The starting design is a nanobody that sits against strands and loops of its target, the ATP-dependent Clp protease proteolytic subunit from the Parcubacteria group. All structures and outcomes here are model predictions, plausible but untested by experiment.

Target: MNSYIVFTAGVDKITAAKLRAAVTDAFNSGVKEITIFISSNGGDVFEGLGIAAFIRALEVPVVTHNIGQIDSVANVIFAAGKERLASPNSSFLFHGVVMNFEKVSLLESQLEEQLTNVKRLKESMATNYSSYTGVPVRVVNDLMAKGGGGFLSAKEALVLKIIDSIEDPIIPTGVNVISIGNS

Starting nanobody: QVQLVESGGGLVQAGGSLRLSCAASGRTLGIMIMAWFRQAPGKEREFVAAVKRNGATDYADSVKGRFTISRDNAKNTVFLQMNSLKPEDTAVYYCAASEGYLLRRGGEYYDYWGQGTQVTVSS

Numbering runs sequentially along each chain, not by an antibody scheme. In the binder's CDR3 loop, Tyr101 and Leu102 hydrogen-bond through their backbones to target Glu33, and Tyr101 rests on target Val63 and Leu85. CDR2's Lys52 forms a salt bridge with target Glu83, while CDR1 leans on target Ile170. Every mutation is in the binder, and each mutant is compared with the parent sequence, the best design so far.

Problem: What does Leu102→Arg do in CDR3?

Solution: Predicted affinity rises, and this mutant becomes the parent sequence. Leucine lay against target Glu33, Pro61, Lys82 and Glu83. Arginine gives up the backbone bond to Glu33 but forms salt bridges with target Glu83 and Asp164, probably suiting this acidic patch better. The binder also shifts, and its Lys52 now pairs with target Glu167.

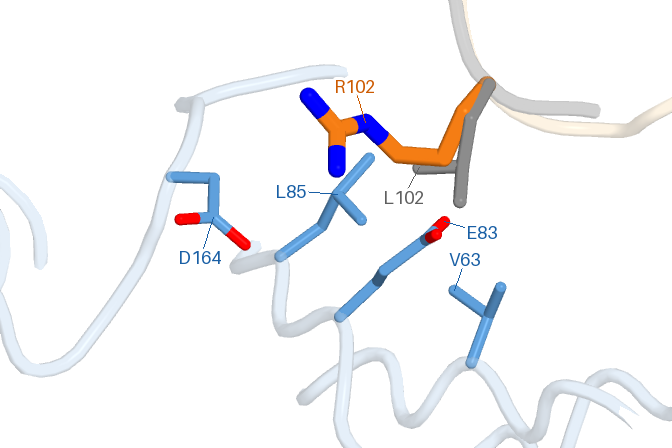
Leu102→Arg near target Glu83 and Asp164, with the old side chain gray, the new one orange and target residues blue. Dashes in these pictures mark polar contacts in a single prediction; some don't hold up in repeat predictions, and the text doesn't count them.

Problem: How does Ala56→Glu + Arg102→Leu fare?

Solution: It underperforms in silico. Restoring leucine removes that position's salt bridges to target Glu83 and Asp164, and the pose moves. In CDR2, alanine touched target Glu167, whereas glutamate finds no stable partner, perhaps because like charges repel.

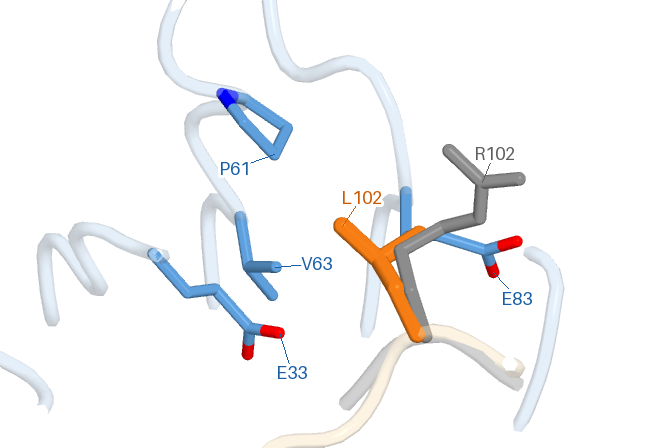
Arg102→Leu beside target Glu33, Pro61 and Glu83.

Problem: What follows from Glu99→Val + Tyr101→Leu in CDR3?

Solution: Predicted affinity falls sharply, and the model cannot place the binder reliably. Glu99 had hydrogen-bonded to target Met1 and Asn2. Tyr101 had nestled among target Tyr4, Thr35, Phe37, Val63, His65 and Ile170, hydrogen-bonding to His65. Both replacements lack polar side-chain groups, and either could be responsible.

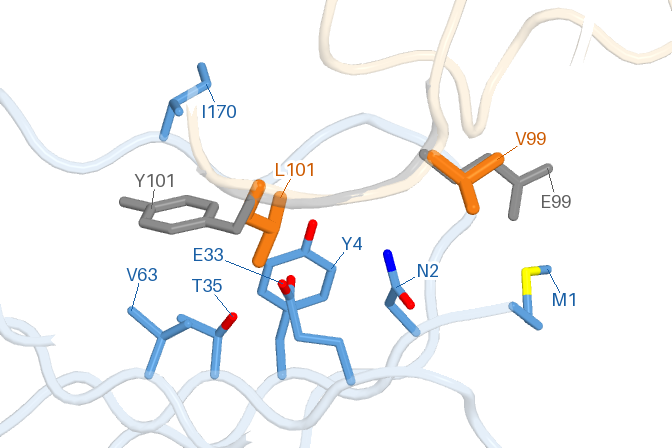
Glu99→Val + Tyr101→Leu with target Met1, Asn2, Tyr4 and Val63.

Problem: What happens with Asn54→His in CDR2?

Solution: The mutant underperforms badly in silico. Asparagine hydrogen-bonded to target Glu167 and the backbone of Asp168. Histidine touches target Asp168 and Ile170 but makes neither bond, suggesting that the small amide has the geometry this spot needs.

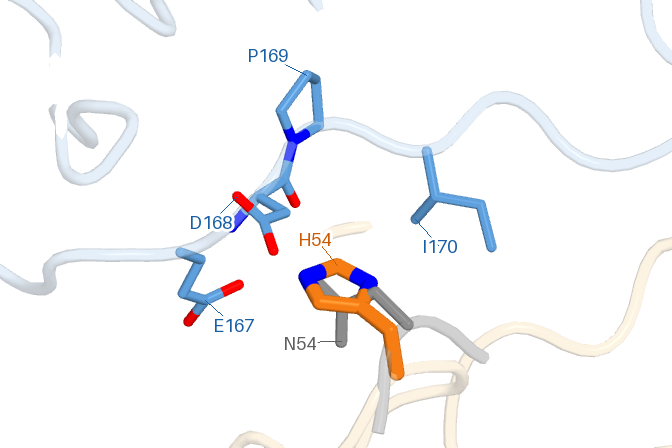
Asn54→His near target Glu167, Asp168 and Ile170.

Problem: What is the effect of Leu29→Ile in CDR1?

Solution: Predicted affinity falls steeply. Leucine only grazed target Pro172, Thr173 and Gly174, and isoleucine has no lasting contact. The pose shifts, taking binder Met32 off target Ile170 and Pro172. The slight original contacts do not explain so large an effect.

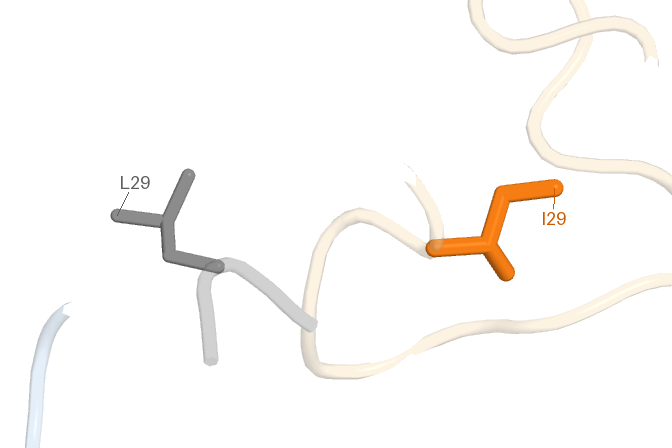
Leu29→Ile, with no target residue near enough to draw.

Problem: How does Tyr101→Phe compare with the parent sequence?

Solution: It underperforms by a wide margin in silico, with no dependable pose. Phenylalanine keeps the ring and lacks only the hydroxyl, so the hydrogen bond to target His65 probably matters alongside the packing.

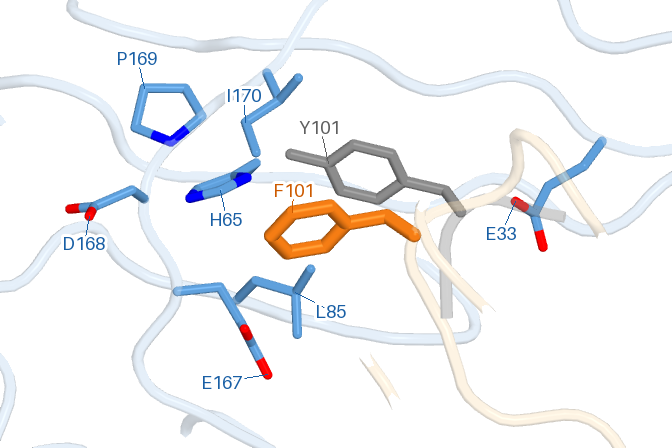
Tyr101→Phe with target His65, Leu85 and Ile170.

Problem: What comes of Gly100→Pro in CDR3?

Solution: A large fall in predicted affinity follows, and the binder's placement becomes uncertain. Glycine merely brushed target Asn2 and Glu33. Proline restricts the backbone, which might disturb the neighboring binder residue Tyr101 in this particular sequence, but the contacts establish no cause.

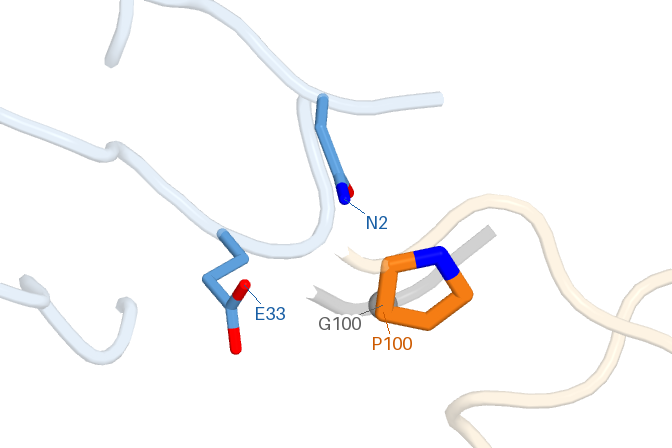
Gly100→Pro beside target Asn2 and Glu33.

Problem: And Gly100→Lys + Tyr101→Val?

Solution: Predicted affinity falls heavily, and no convincing complex emerges. Lysine adds a long, charged chain near target Glu33, while valine has neither tyrosine's broad ring nor its hydroxyl for target His65. Losing tyrosine could suffice, so this says little about lysine.

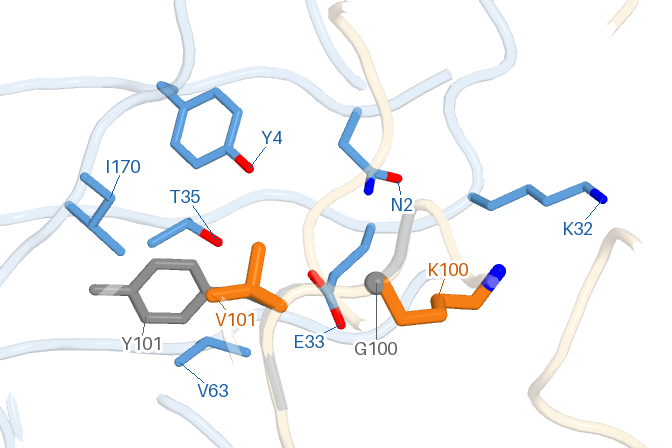
Gly100→Lys + Tyr101→Val with target Glu33, Thr35 and Val63.

Problem: What does Lys52→Leu + Leu103→Arg do?

Solution: This mutant greatly underperforms in silico and has no trustworthy pose. Leucine cannot reproduce Lys52's salt bridge to target Glu167, which CDR3's Leu103 scarcely touched. Moving the positive charge between loops apparently does not preserve the interface, though the two effects cannot be separated.

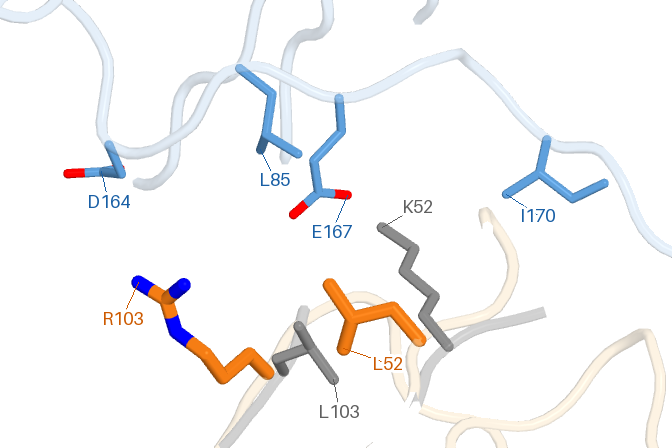
Lys52→Leu + Leu103→Arg near target Asp164 and Glu167.

Problem: How does Leu29→Thr + Ala56→Tyr turn out?

Solution: It outperforms in silico, and both mutations enter the parent sequence. Threonine settles against target Gly174, which leucine only skimmed. Tyrosine contacts target Glu167 as alanine did, but offers more surface. Either or both could supply the gain.

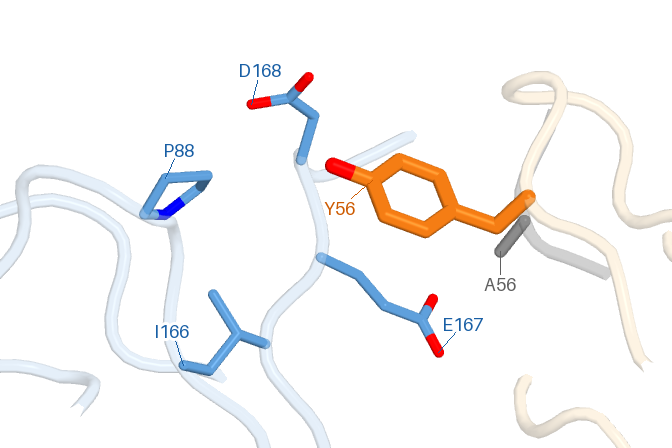
Ala56→Tyr with target Ile166, Glu167 and Asp168.

Problem: What happens with Thr29→Asn + Tyr101→Ile?

Solution: Predicted affinity falls a long way, leaving the pose unresolved. Thr29 had touched target Gly174. Tyr101 had much more to lose, with extensive packing and hydrogen bonds to target His65 and the Ile170 backbone, so its replacement is the likelier cause.

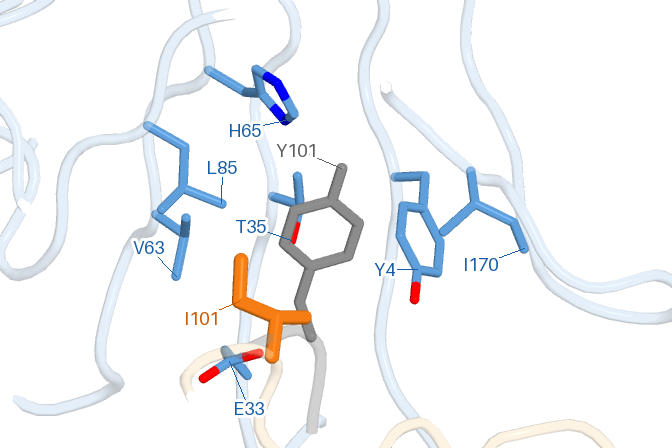
Tyr101→Ile among target Tyr4, Val63, His65 and Ile170.

Problem: What does Gly100→Pro + Arg104→Lys do in CDR3?

Solution: Predicted affinity stays about level, and the parent sequence is retained. Proline rests on target Glu33, and lysine keeps arginine's salt bridge to target Glu83. Proline's earlier cost therefore seems to depend on context: binder positions 29, 56 and 104 all differ here.

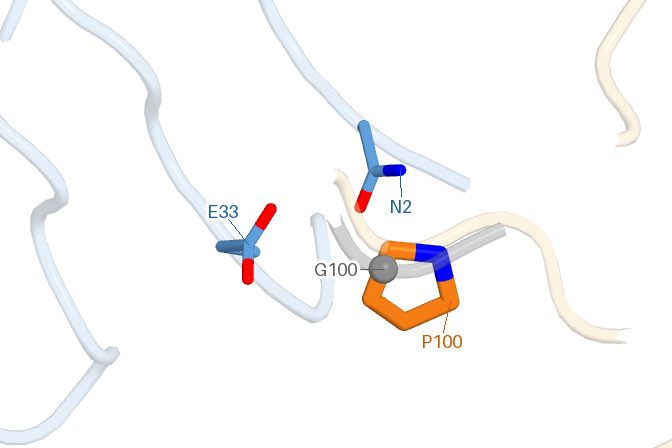
Gly100→Pro next to target Asn2 and Glu33.

Problem: What is the effect of Gly100→Leu + Arg102→Tyr?

Solution: Predicted affinity rises, and the pair is carried forward. Leucine lies against target Glu33, which glycine hardly reached. Tyrosine forfeits arginine's salt bridge to target Glu83, but covers target Val63 and Leu85, hydrogen-bonds to Asp164 and bonds through its backbone to Glu33. A ring with a polar tip plausibly suits this partly greasy, partly acidic surface, although leucine may share the credit. Binder Arg104 also gains a salt bridge to target Glu33.

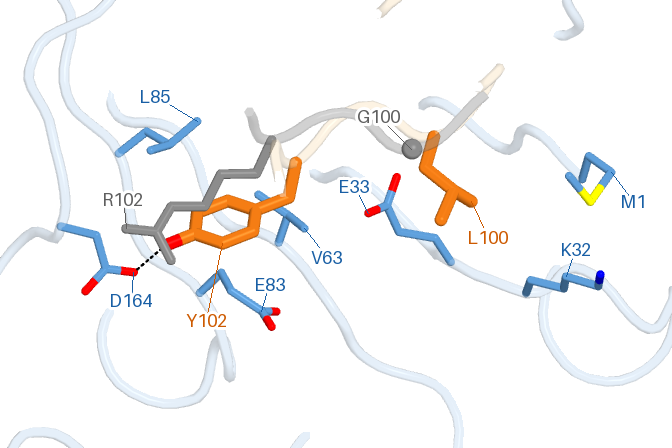
Gly100→Leu + Arg102→Tyr with target Glu33, Val63, Leu85 and Asp164.

Problem: How does Lys52→Asn + Tyr102→Phe fare?

Solution: The mutant underperforms in silico. Asparagine trades the salt bridge to target Glu167 for a hydrogen bond, and binder Asn54 loses its own bond to that residue. Phenylalanine preserves tyrosine's packing but not its bond to target Asp164. Both polar losses may contribute.

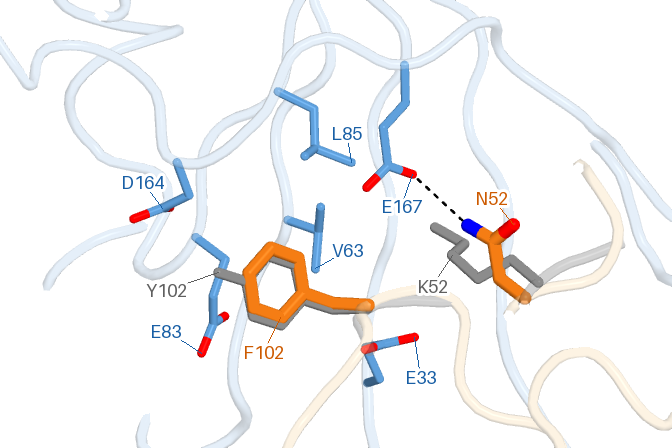
Lys52→Asn + Tyr102→Phe near target Asp164 and Glu167.

Problem: What follows from Thr29→Ser + Tyr101→Leu?

Solution: Predicted affinity falls drastically, with no reliable binding position. Thr29 was only skirting target Pro172 and Thr173. The likelier cause is leucine, which can neither match the ring's coverage of the target strands nor hydrogen-bond to target His65.

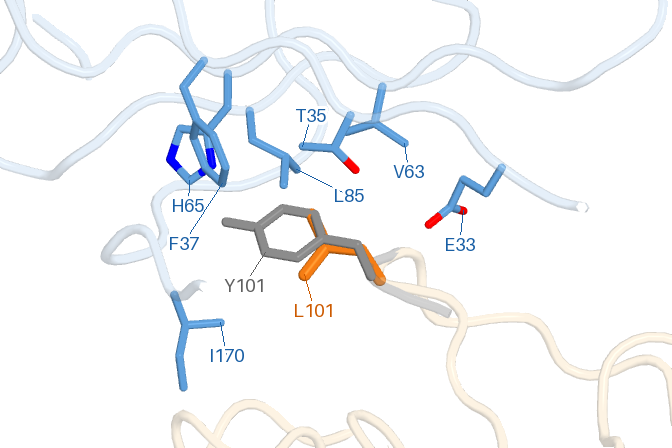
Tyr101→Leu with target Phe37, Val63 and His65.

Problem: What does Tyr101→Phe do in the present parent sequence?

Solution: Again it underperforms severely in silico, without a credible pose. Even with binder Leu100 and Tyr102 on either side, the hydroxyl appears necessary, probably for its bond to target His65.

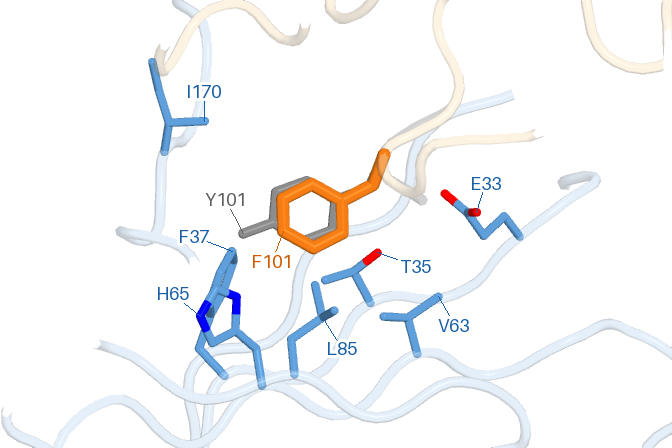
Tyr101→Phe among target Phe37, His65 and Leu85.

Problem: How does Thr29→Phe + Tyr102→Val compare?

Solution: Predicted affinity falls. Phenylalanine reaches target Thr173 and Gly174, where threonine had little contact. Valine still touches target Val63 and Glu83, but loses tyrosine's contact with Leu85 and hydrogen bonds to Glu33 and Asp164. Those losses probably outweigh any gain at the edge.

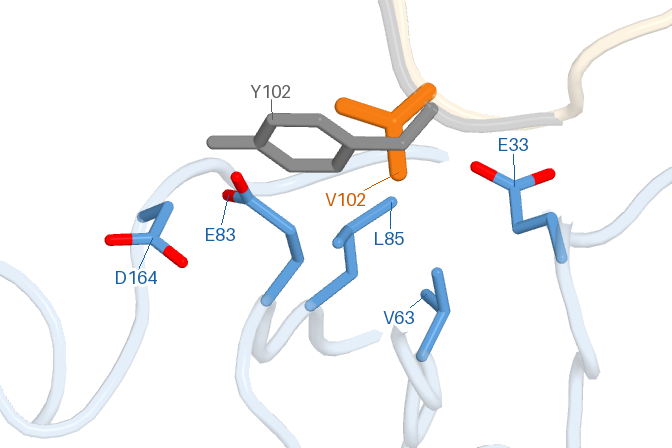
Tyr102→Val with target Val63, Glu83, Leu85 and Asp164.

The best design carries Leu29→Thr + Ala56→Tyr + Gly100→Leu + Leu102→Tyr. It far outperforms the starting nanobody in silico, and its interface is modelled with confidence.

Final nanobody: QVQLVESGGGLVQAGGSLRLSCAASGRTTGIMIMAWFRQAPGKEREFVAAVKRNGYTDYADSVKGRFTISRDNAKNTVFLQMNSLKPEDTAVYYCAASELYYLRRGGEYYDYWGQGTQVTVSS

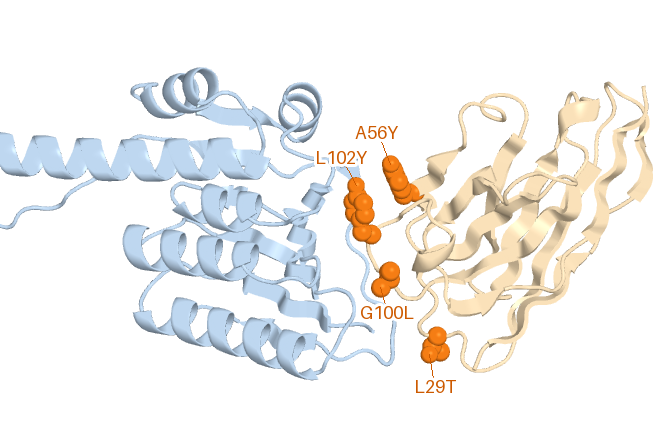
The final complex, with the target pale blue, the binder pale orange and side chains that differ from the start as orange spheres.

Above all, the predictions favor tyrosine at binder position 101, with its ring on the target strands and a hydrogen bond to target His65. Every mutant replacing it lost a reliable pose, even with phenylalanine. At binder position 102, they favor a long side chain with a polar end for target Glu83 and Asp164: arginine does better than leucine, and tyrosine, introduced with Leu100, appears in the best design.

Around target Glu167 and Asp168, the favored binder residues are positively charged Lys52, the small amide of Asn54 and, less certainly, Tyr56. Binder Arg104 supplies positive charge for target Glu33 and Glu83, while binder Met32 and Arg53 cover target Ile170 and Pro172.

The predictions argue against histidine at binder position 54 and isoleucine at 29. More tentatively, they disfavor removing the charge at 52, adding an acid at 56 or placing a purely hydrophobic side chain at 102, and they make proline at 100 a context-dependent risk.